# Side-chain replacements in a nanobody designed against a FeoA-like protein

The target was the ferrous iron transporter FeoA-like domain-containing protein from Verrucomicrobiota.

Target sequence: MPAARQPLSALPVGTKGTVAEIQIPPESRSRLLEMGLLVGTAVELIRFAPLGDPVEIKVRGYHLTLRKHEADLILVQPST

Starting nanobody (VHH) sequence: QVQLVESGGALVQPGGSLRLSCAASGFTVSPPTMRWYRQAPGKEREWVAGINSENGLTSYEDSVKGRFTISRDDARNTVYLQMNSLKPEDTAVYYCAAEEYDRDNPTVRYNYWGQGTQVTVSS

Structure prediction before any mutation:
């Protein structure tokens, strides 16, 4: 059984998953859309910077950094 | 040392409301990121809601949206979960969780959990 949805920022380092929902306000999503971070996108949590912000993830073969408050609002379905 | 104490769990009828509290103490740098989880009998613990420590934005698991509200009282170091329109499927032990980074090696992340508070929704 797949694990329940949870925020990207709540995952352990090294966890892979699929974006299930983006709760970031629509007016603040444009950068993520341009970088291909959409519902259904595969992601891997790579590392947290000191104090947890920013958060580095792997998407579509490249690395992307997110602010902690963005990662808090991206829900993922972990792949175990 | 970080301590988390949940309270407010009770037996309620379907359609009822409860307010859970999580009192946090022992952190020394900044308020940690706080989240609510729940665990029903025989199920894995699942995330319910979170509140960002920097800007206060909230997020919710889909099944509780519009019914549950997470909030924070910084003066009391307390996070709340207001639960309205309760359903039998909300029956679970509710846990408060906190995330804190090590002061000396701030890439090291610790996760702390309270003992939980039982919420039972049945007629």
């Amino acid at each position: 059984m797949p694990a329940a949805r949870q925020p990207l920022s709540a995952l352990p380092v090294g966890t892979k998953g699929t974006v299930a929902e983006i709760q970031i306000p629509p007016e603040s999503r444009s950068r993520l859309l341009e970088m291909g971070l959409l519902v259904g996108t595969a992601v891997e949590l790579i590392r947290f910077a000191p104090l947890g912000d920013p958060v580095e993830i792997k998407v579509r073969g490249y690395h992307l950094t997110l602010r902690k408050h963005e990662a808090d609002l991206i829900l993922v379905q972990p792949s175990t | 040392q970080v301590q988390l104490v949940e309270s407010g769990g009770a037996l309620v009828q379907p359609g009822g409301s409860l307010r859970l509290s999580c009192a946090a103490s022992g952190f020394t740098v900044s308020p940690p990121t706080m989240r609510w989880y729940r665990q029903a009998p025989g199920k894995e613990r699942e995330w319910v809601a979170g509140i960002n420590s920097e800007n206060g934005l909230t997020s919710y698991e889909d099944s509780v949206k519009g019914r549950f509200t997470i909030s924070r009282d910084d003066a009391r170091n307390t996070v709340y979960l207001q639960m309205n329109s309760l359903k039998p499927e909300d029956t679970a032990v509710y846990y408060c969780a906190a995330e804190e980074y090590d002061r000396d090696n701030p890439t090291v992340r610790y996760n702390y959990w309270g003992q939980g508070t039982q919420v039972t929704v049945s007629s």

All structures and binding outcomes reported here were predicted by computation, and none was measured in an assay.

## 1. S59H and E99Y

Modelling suggested that S59H in CDR2 and E99Y in CDR3 (numbered sequentially along the nanobody) together greatly hindered recognition of the target. Ser59 had grazed target Gln23, Asp72 and Leu73, and Glu99 had grazed target Ser9 and Lys68. The variant could not be placed reliably on the target. The larger rings may have crowded the interface, but neither replacement was tested alone. The starting design remained the parent.

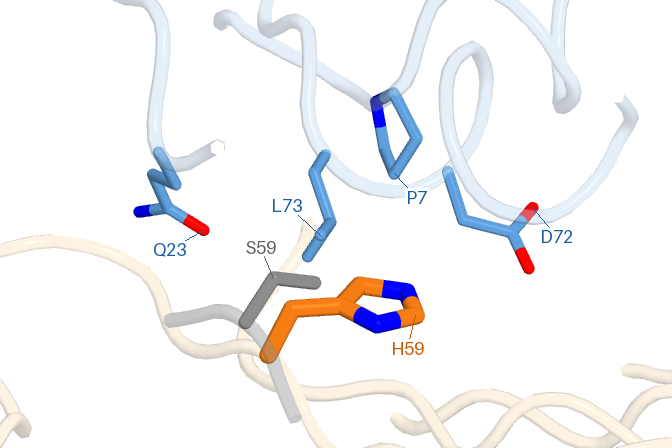
S59H near target Pro7, Gln23, Asp72 and Leu73, with the old side chain gray, the new one orange and target residues blue. The close-ups each come from a single predicted structure, whose polar contacts are dashed; only those that persist from model to model count as bonds in the text.

## 2. T107W

The binder with T107W in CDR3 was predicted to roughly match the parent. Thr107 had rested against target Pro50, whereas tryptophan only brushed target Phe48. The large ring apparently found little surface to bury, and it was not retained.

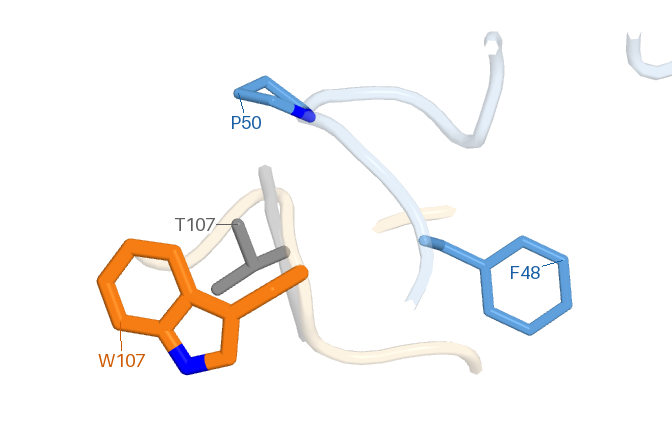
T107W beside target Phe48 and Pro50.

## 3. N52T and E99M

N52T in CDR2 with E99M in CDR3 left the modelled hold on the target far looser than the parent's. Asn52 had lain against target His69 and hydrogen-bonded to Asp72, while Glu99 had made marginal contact with target Ser9 and Lys68. No dependable complex emerged, so the loss could not be assigned to either replacement. The pair was set aside.

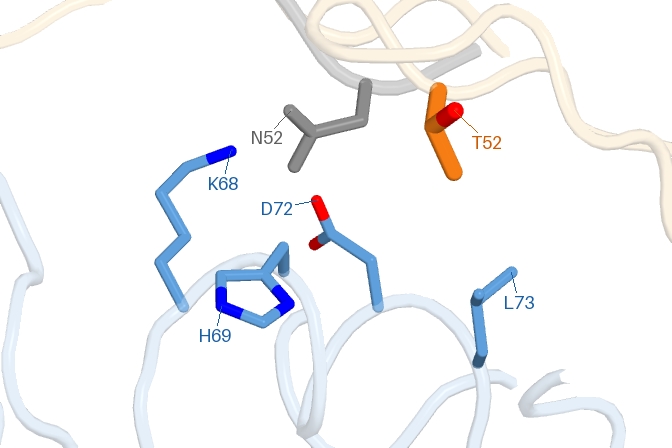
N52T near target Lys68, His69, Asp72 and Leu73.

## 4. T107G

The T107G variant was predicted to engage the target more strongly than the parent. Threonine's contact with target Pro50 gave way to a hydrogen bond between the backbones of Gly107 and target Phe48. Glycine permits conformations that are difficult for a β-branched residue, which may have let CDR3 settle against this target loop. The variant became the parent.

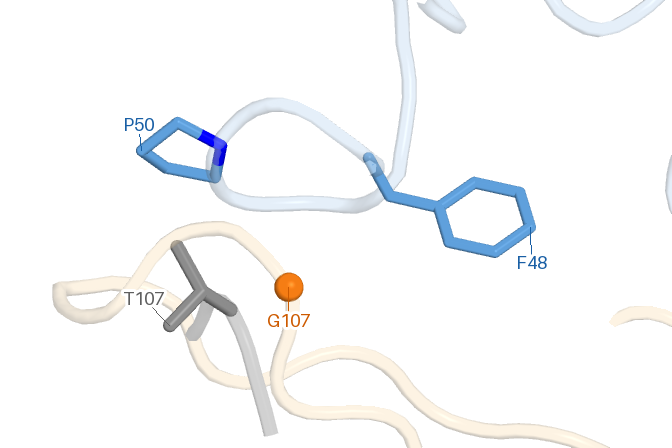
T107G beside target Phe48 and Pro50.

## 5. R35K

Predicted affinity declined sharply with R35K in CDR1. Arg35 had hydrogen-bonded to target Ser9, contacted Ala10 and formed a salt bridge with Asp72, despite the nearby positive charge of target Lys68. The lysine variant had no well-defined binding mode and was dropped. Because charge was conserved, the reach and hydrogen-bonding geometry of the guanidinium group probably mattered.

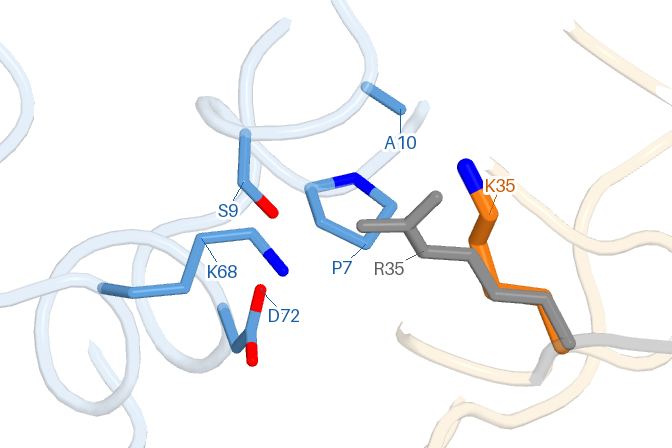
R35K among target Ser9, Ala10, Lys68 and Asp72.

## 6. N55E and Y101W

N55E in CDR2 with Y101W in CDR3 amounted to a gain for predicted binding. Glu55 kept the asparagine's contact with target His69. Tyr101 had lain against target Phe48, Leu51, Gly52 and Lys68, and tryptophan retained all but Lys68. Elsewhere, binder Asn52 shifted its packing from target His69 to Asp72, binder Glu54 lost its salt bridge to target Arg67, and binder Arg103 left target Leu51.

The broader indole may have covered the hydrophobic loop better, although the contacts did not establish which replacement was responsible. Both were carried forward.

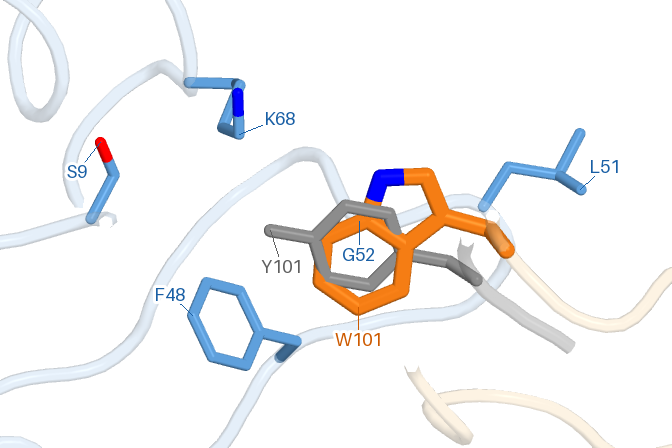
Y101W against target Phe48, Leu51, Gly52 and Lys68.

## 7. L57F

The model suggested that L57F in CDR2 had little effect on recognition. Leucine had contacted target Leu73, and phenylalanine reached His69 as well. Either hydrophobic side chain seemed adequate beside this helix, and the parent kept Leu57.

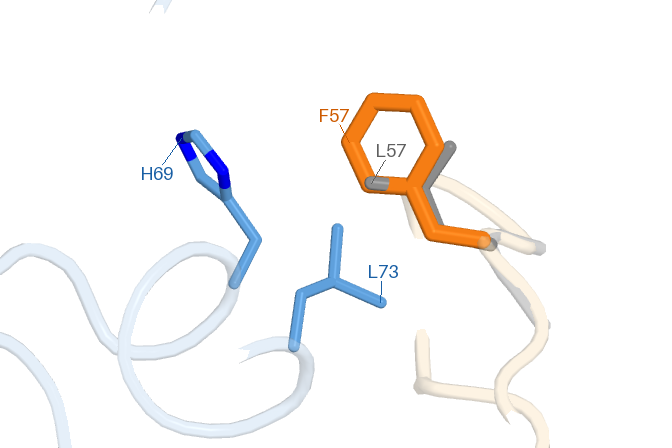
L57F beside target His69 and Leu73.

## 8. R35Q

The binder with R35Q was predicted to underperform the parent by a wide margin. Its position on the target was uncertain. Glutamine, shorter and neutral, could not reproduce the salt bridge to target Asp72 and might also have fallen short of Ser9 and Ala10. Arg35 was retained.

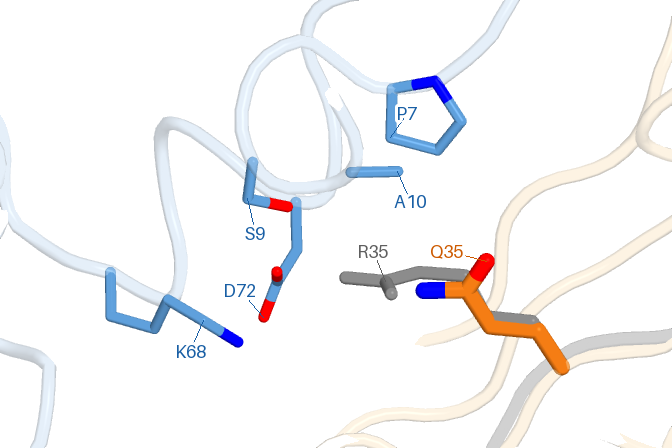
R35Q, with the variant laid onto the earlier design's pose, near target Ser9, Ala10, Lys68 and Asp72.

## 9. R109T

R109T in CDR3 left the computed hold on the target much looser. Arg109 had hydrogen-bonded to the backbone of target Ser9 and Leu11 while lying against Phe48. The variant adopted a different orientation, in which Thr109 only skimmed target Arg29. This suggested that the arginine helped to position the binder, and the parent was unchanged.

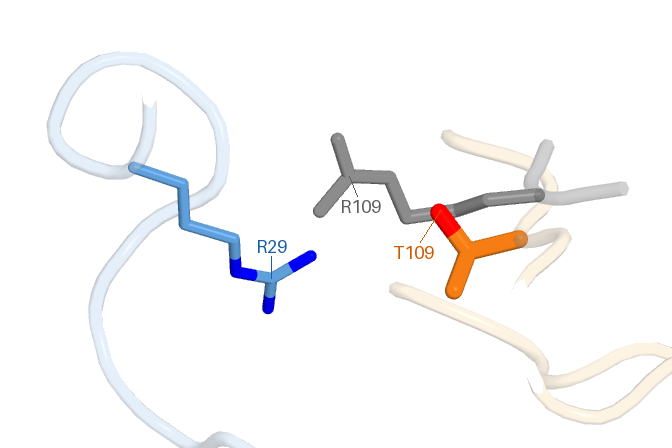
R109T near target Arg29, with the old binder laid onto the new pose.

## 10. E99D

Predicted engagement faded markedly in the E99D variant. In the parent, Glu99 formed a salt bridge with target Lys68, although it also lay near the negative charge of Asp72. Aspartate, one methylene shorter, lost that bridge and merely grazed target Ser9. Binder Arg35 also lost its bridge to target Asp72, and a new hydrogen bond from binder Tyr37 to target Gln6 did not compensate. Charge without sufficient reach appeared inadequate, and Glu99 stayed.

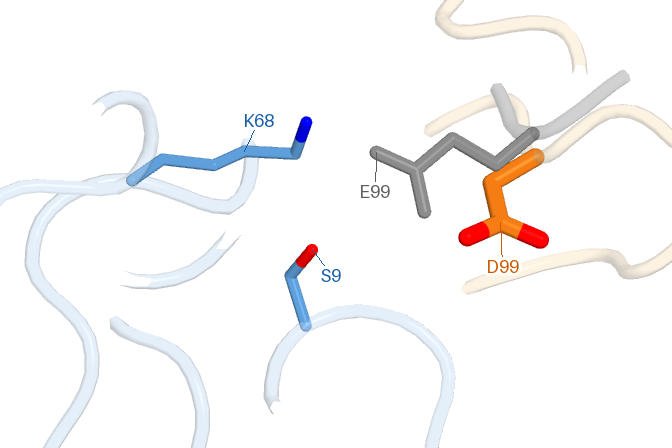
E99D near target Ser9 and Lys68.

## 11. W101S

Computed affinity declined from the parent's with W101S. Serine made no persistent contact where tryptophan had covered target Phe48, Leu51 and Gly52, and binder Arg109 lost its hydrogen bonds to the target backbone. A backbone hydrogen bond appeared between binder Gly107 and target Phe48, as did a contact between binder Val108 and target Val13, but these were evidently insufficient. Trp101, which may have both buried nonpolar surface and steadied Arg109, was kept.

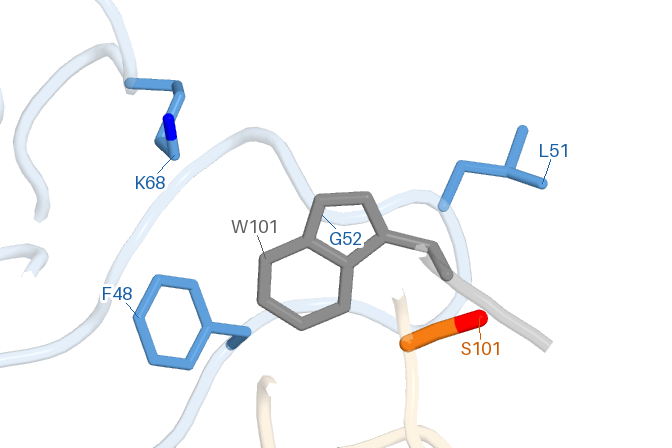
W101S facing target Phe48, Leu51, Gly52 and Lys68.

## 12. E55K and W101S

E55K with W101S represented a loss for predicted binding. Lys55 still contacted target His69 despite the charge reversal. Ser101 again left the target's Phe48 to Gly52 loop, and binder Arg109 again lost its bonds to target Ser9 and Leu11. The resemblance to W101S alone suggested that the charge at position 55 mattered little. Neither replacement was retained.

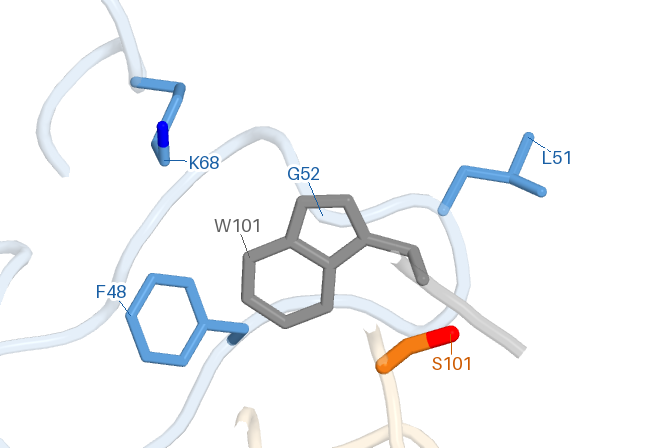
W101S in the double variant, near target Phe48, Leu51, Gly52 and Lys68.

## 13. R109E

Modelling indicated that R109E severely hindered recognition. Glutamate kept only a glancing contact with target Phe48 and lost the bonds to Ser9 and Leu11. A carboxylate cannot donate hydrogen bonds to backbone carbonyls, which probably contributed to the loss. The parent was unchanged.

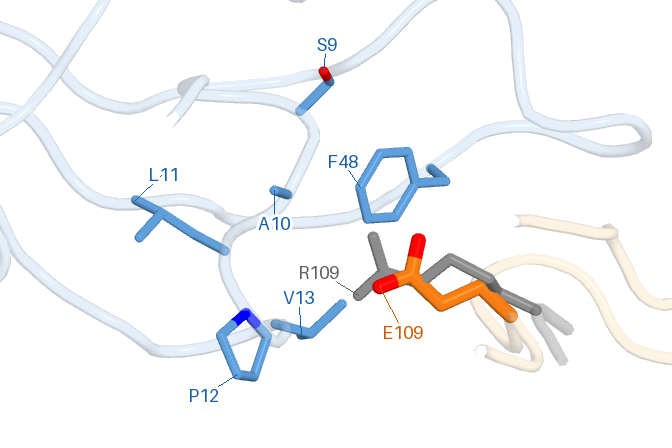
R109E near target Ser9, Leu11 and Phe48.

## 14. W101D

The binder with W101D fell far short of the parent in predicted binding. Aspartate still contacted target Leu51 and Gly52 and gained a salt bridge with Lys68, but no longer reached Phe48. Binder Arg109 also lost its bond to target Leu11.

Other changes looked favorable: binder Gly107 gained a backbone bond to target Phe48, and binder Glu99 was no longer close to target Asp72. The contacts therefore did not explain the size of the loss, which might have reflected the cost of burying a charge against a nonpolar loop. Trp101 stayed.

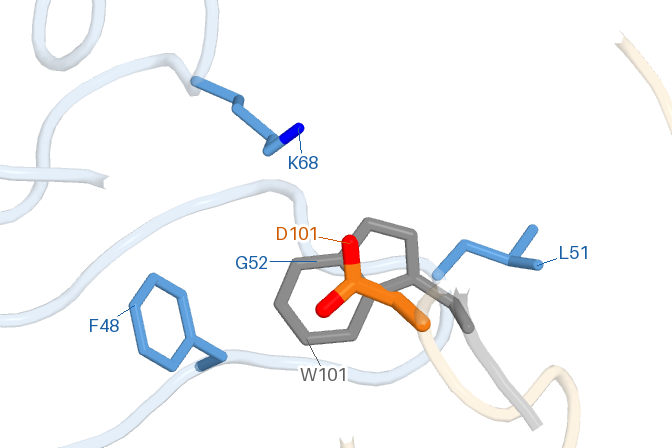
W101D against target Phe48, Leu51, Gly52 and Lys68.

## 15. R109G

R109G left the modelled hold far weaker than the parent's. Without a side chain, the position made no lasting contact with the target, forfeiting both the bonds to Ser9 and Leu11 and the packing against Phe48. Any added flexibility apparently offered no substitute, and the variant was dropped.

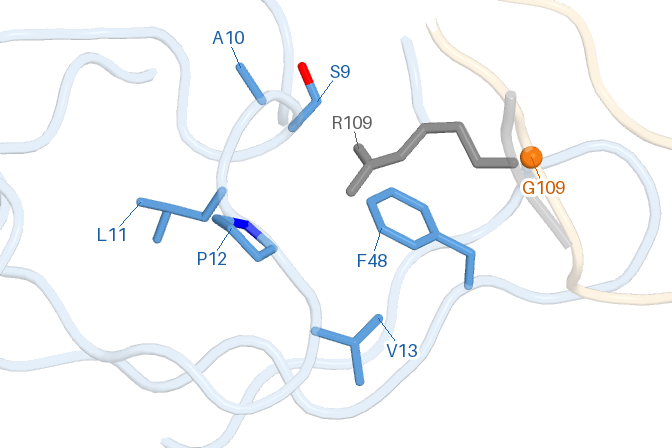
R109G near target Ser9, Leu11 and Phe48.

## 16. R109L

The R109L variant was expected to engage the target much more weakly than the parent. Leucine preserved the packing against target Phe48 but could not hydrogen-bond to Ser9 or Leu11. Nonpolar contact alone thus seemed insufficient without arginine's polar tip, and Arg109 was retained.

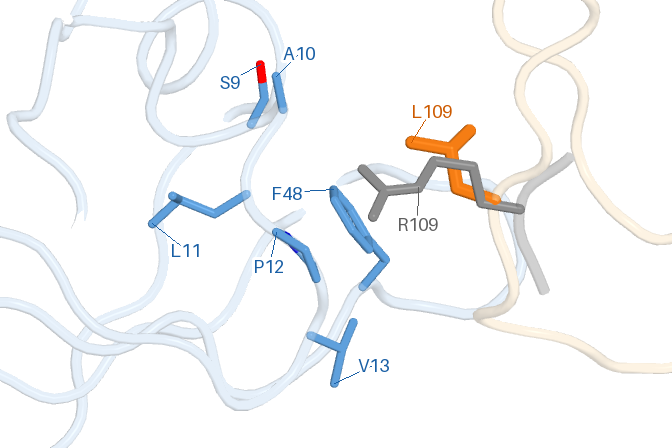
R109L beside target Ser9, Leu11 and Phe48.

## 17. N52T

Predicted affinity improved over the parent's with N52T alone. Asn52 had contacted and hydrogen-bonded to target Asp72. Threonine gave up the hydrogen bond but nestled against His69, Asp72 and Leu73, so broader packing on this helix plausibly outweighed the polar interaction. The variant became the parent. The result also pointed to E99M as the likelier cause of the loss in variant 3, although the backgrounds differed.

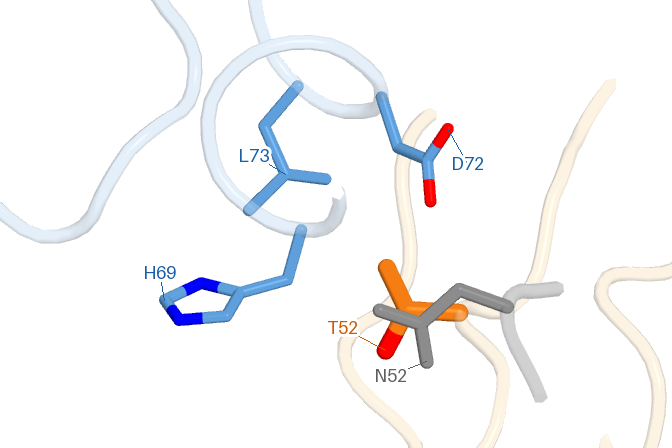
N52T against target His69, Asp72 and Leu73.

## 18. G107Y

G107Y was essentially neutral for predicted binding. In this parent, Gly107 formed a backbone-to-backbone hydrogen bond with target Pro50. Tyrosine instead leaned on Pro50, while binder Pro106 gained packing and a backbone hydrogen bond with target Leu51. The exchanges appeared to balance, and Gly107 was kept.

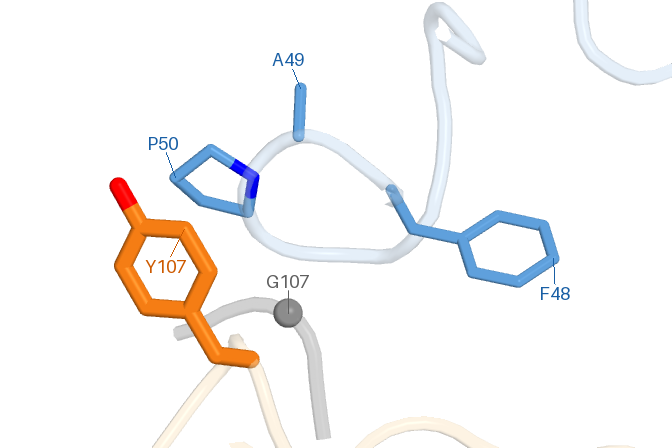
G107Y beside target Phe48, Ala49 and Pro50.

## 19. R103K

The model suggested that R103K in CDR3 did not appreciably affect recognition. Neither arginine nor lysine made sustained contact with the target, consistent with a position outside the working interface. The replacement was not carried forward.

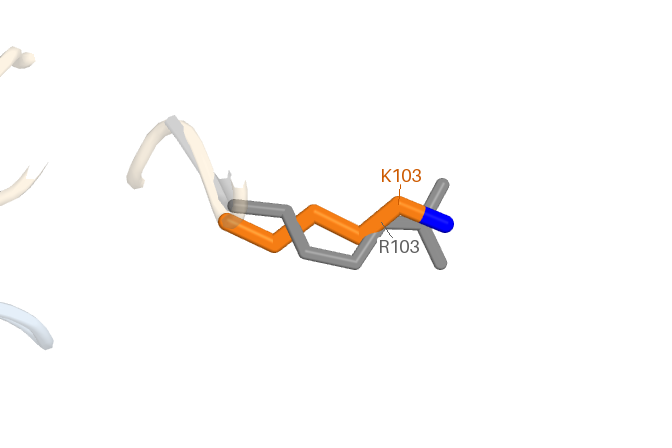
R103K, with no target residue close enough to be drawn.

## Final design and predicted preferences of the target

The best design was variant 17, which carried N52T, N55E, Y101W and T107G. It was predicted to bind far better than the starting nanobody, and its interface was modelled with confidence.

Final sequence: QVQLVESGGALVQPGGSLRLSCAASGFTVSPPTMRWYRQAPGKEREWVAGITSEEGLTSYEDSVKGRFTISRDDARNTVYLQMNSLKPEDTAVYYCAAEEWDRDNPGVRYNYWGQGTQVTVSS

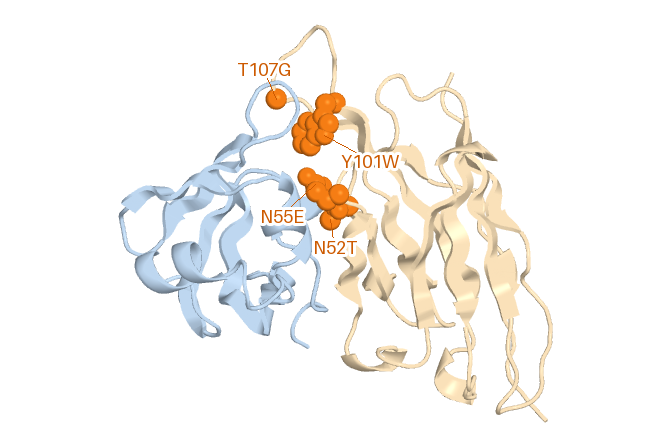
The final complex, with the target pale blue, the binder pale orange and side chains that differ from the start as orange spheres.

The predictions most strongly favored long, charged side chains at binder positions 35, 99 and 109. Arg35 linked target Ser9 and Asp72, Glu99 paired with target Lys68, and Arg109 bonded to the backbone of target Ser9 and Leu11 while lying against Phe48.

Around these, the predictions favored a large aromatic residue at 101 over target Phe48, Leu51 and Gly52, and threonine over asparagine at 52 against the target's His69 to Leu73 helix. Glycine was preferred to threonine at 107, although tyrosine matched it in a later parent. Position 57 accepted leucine or phenylalanine, and 103 accepted arginine or lysine. Binder Thr33, Trp47, Tyr60, Asp62, Lys65 and Pro106 also contacted the target but were never varied.

The changes to avoid, according to the predictions, were a small polar or acidic residue at 101, the paired introduction of rings at 59 and 99, and any of the tested replacements of Arg35, Glu99 or Arg109, including those that preserved charge.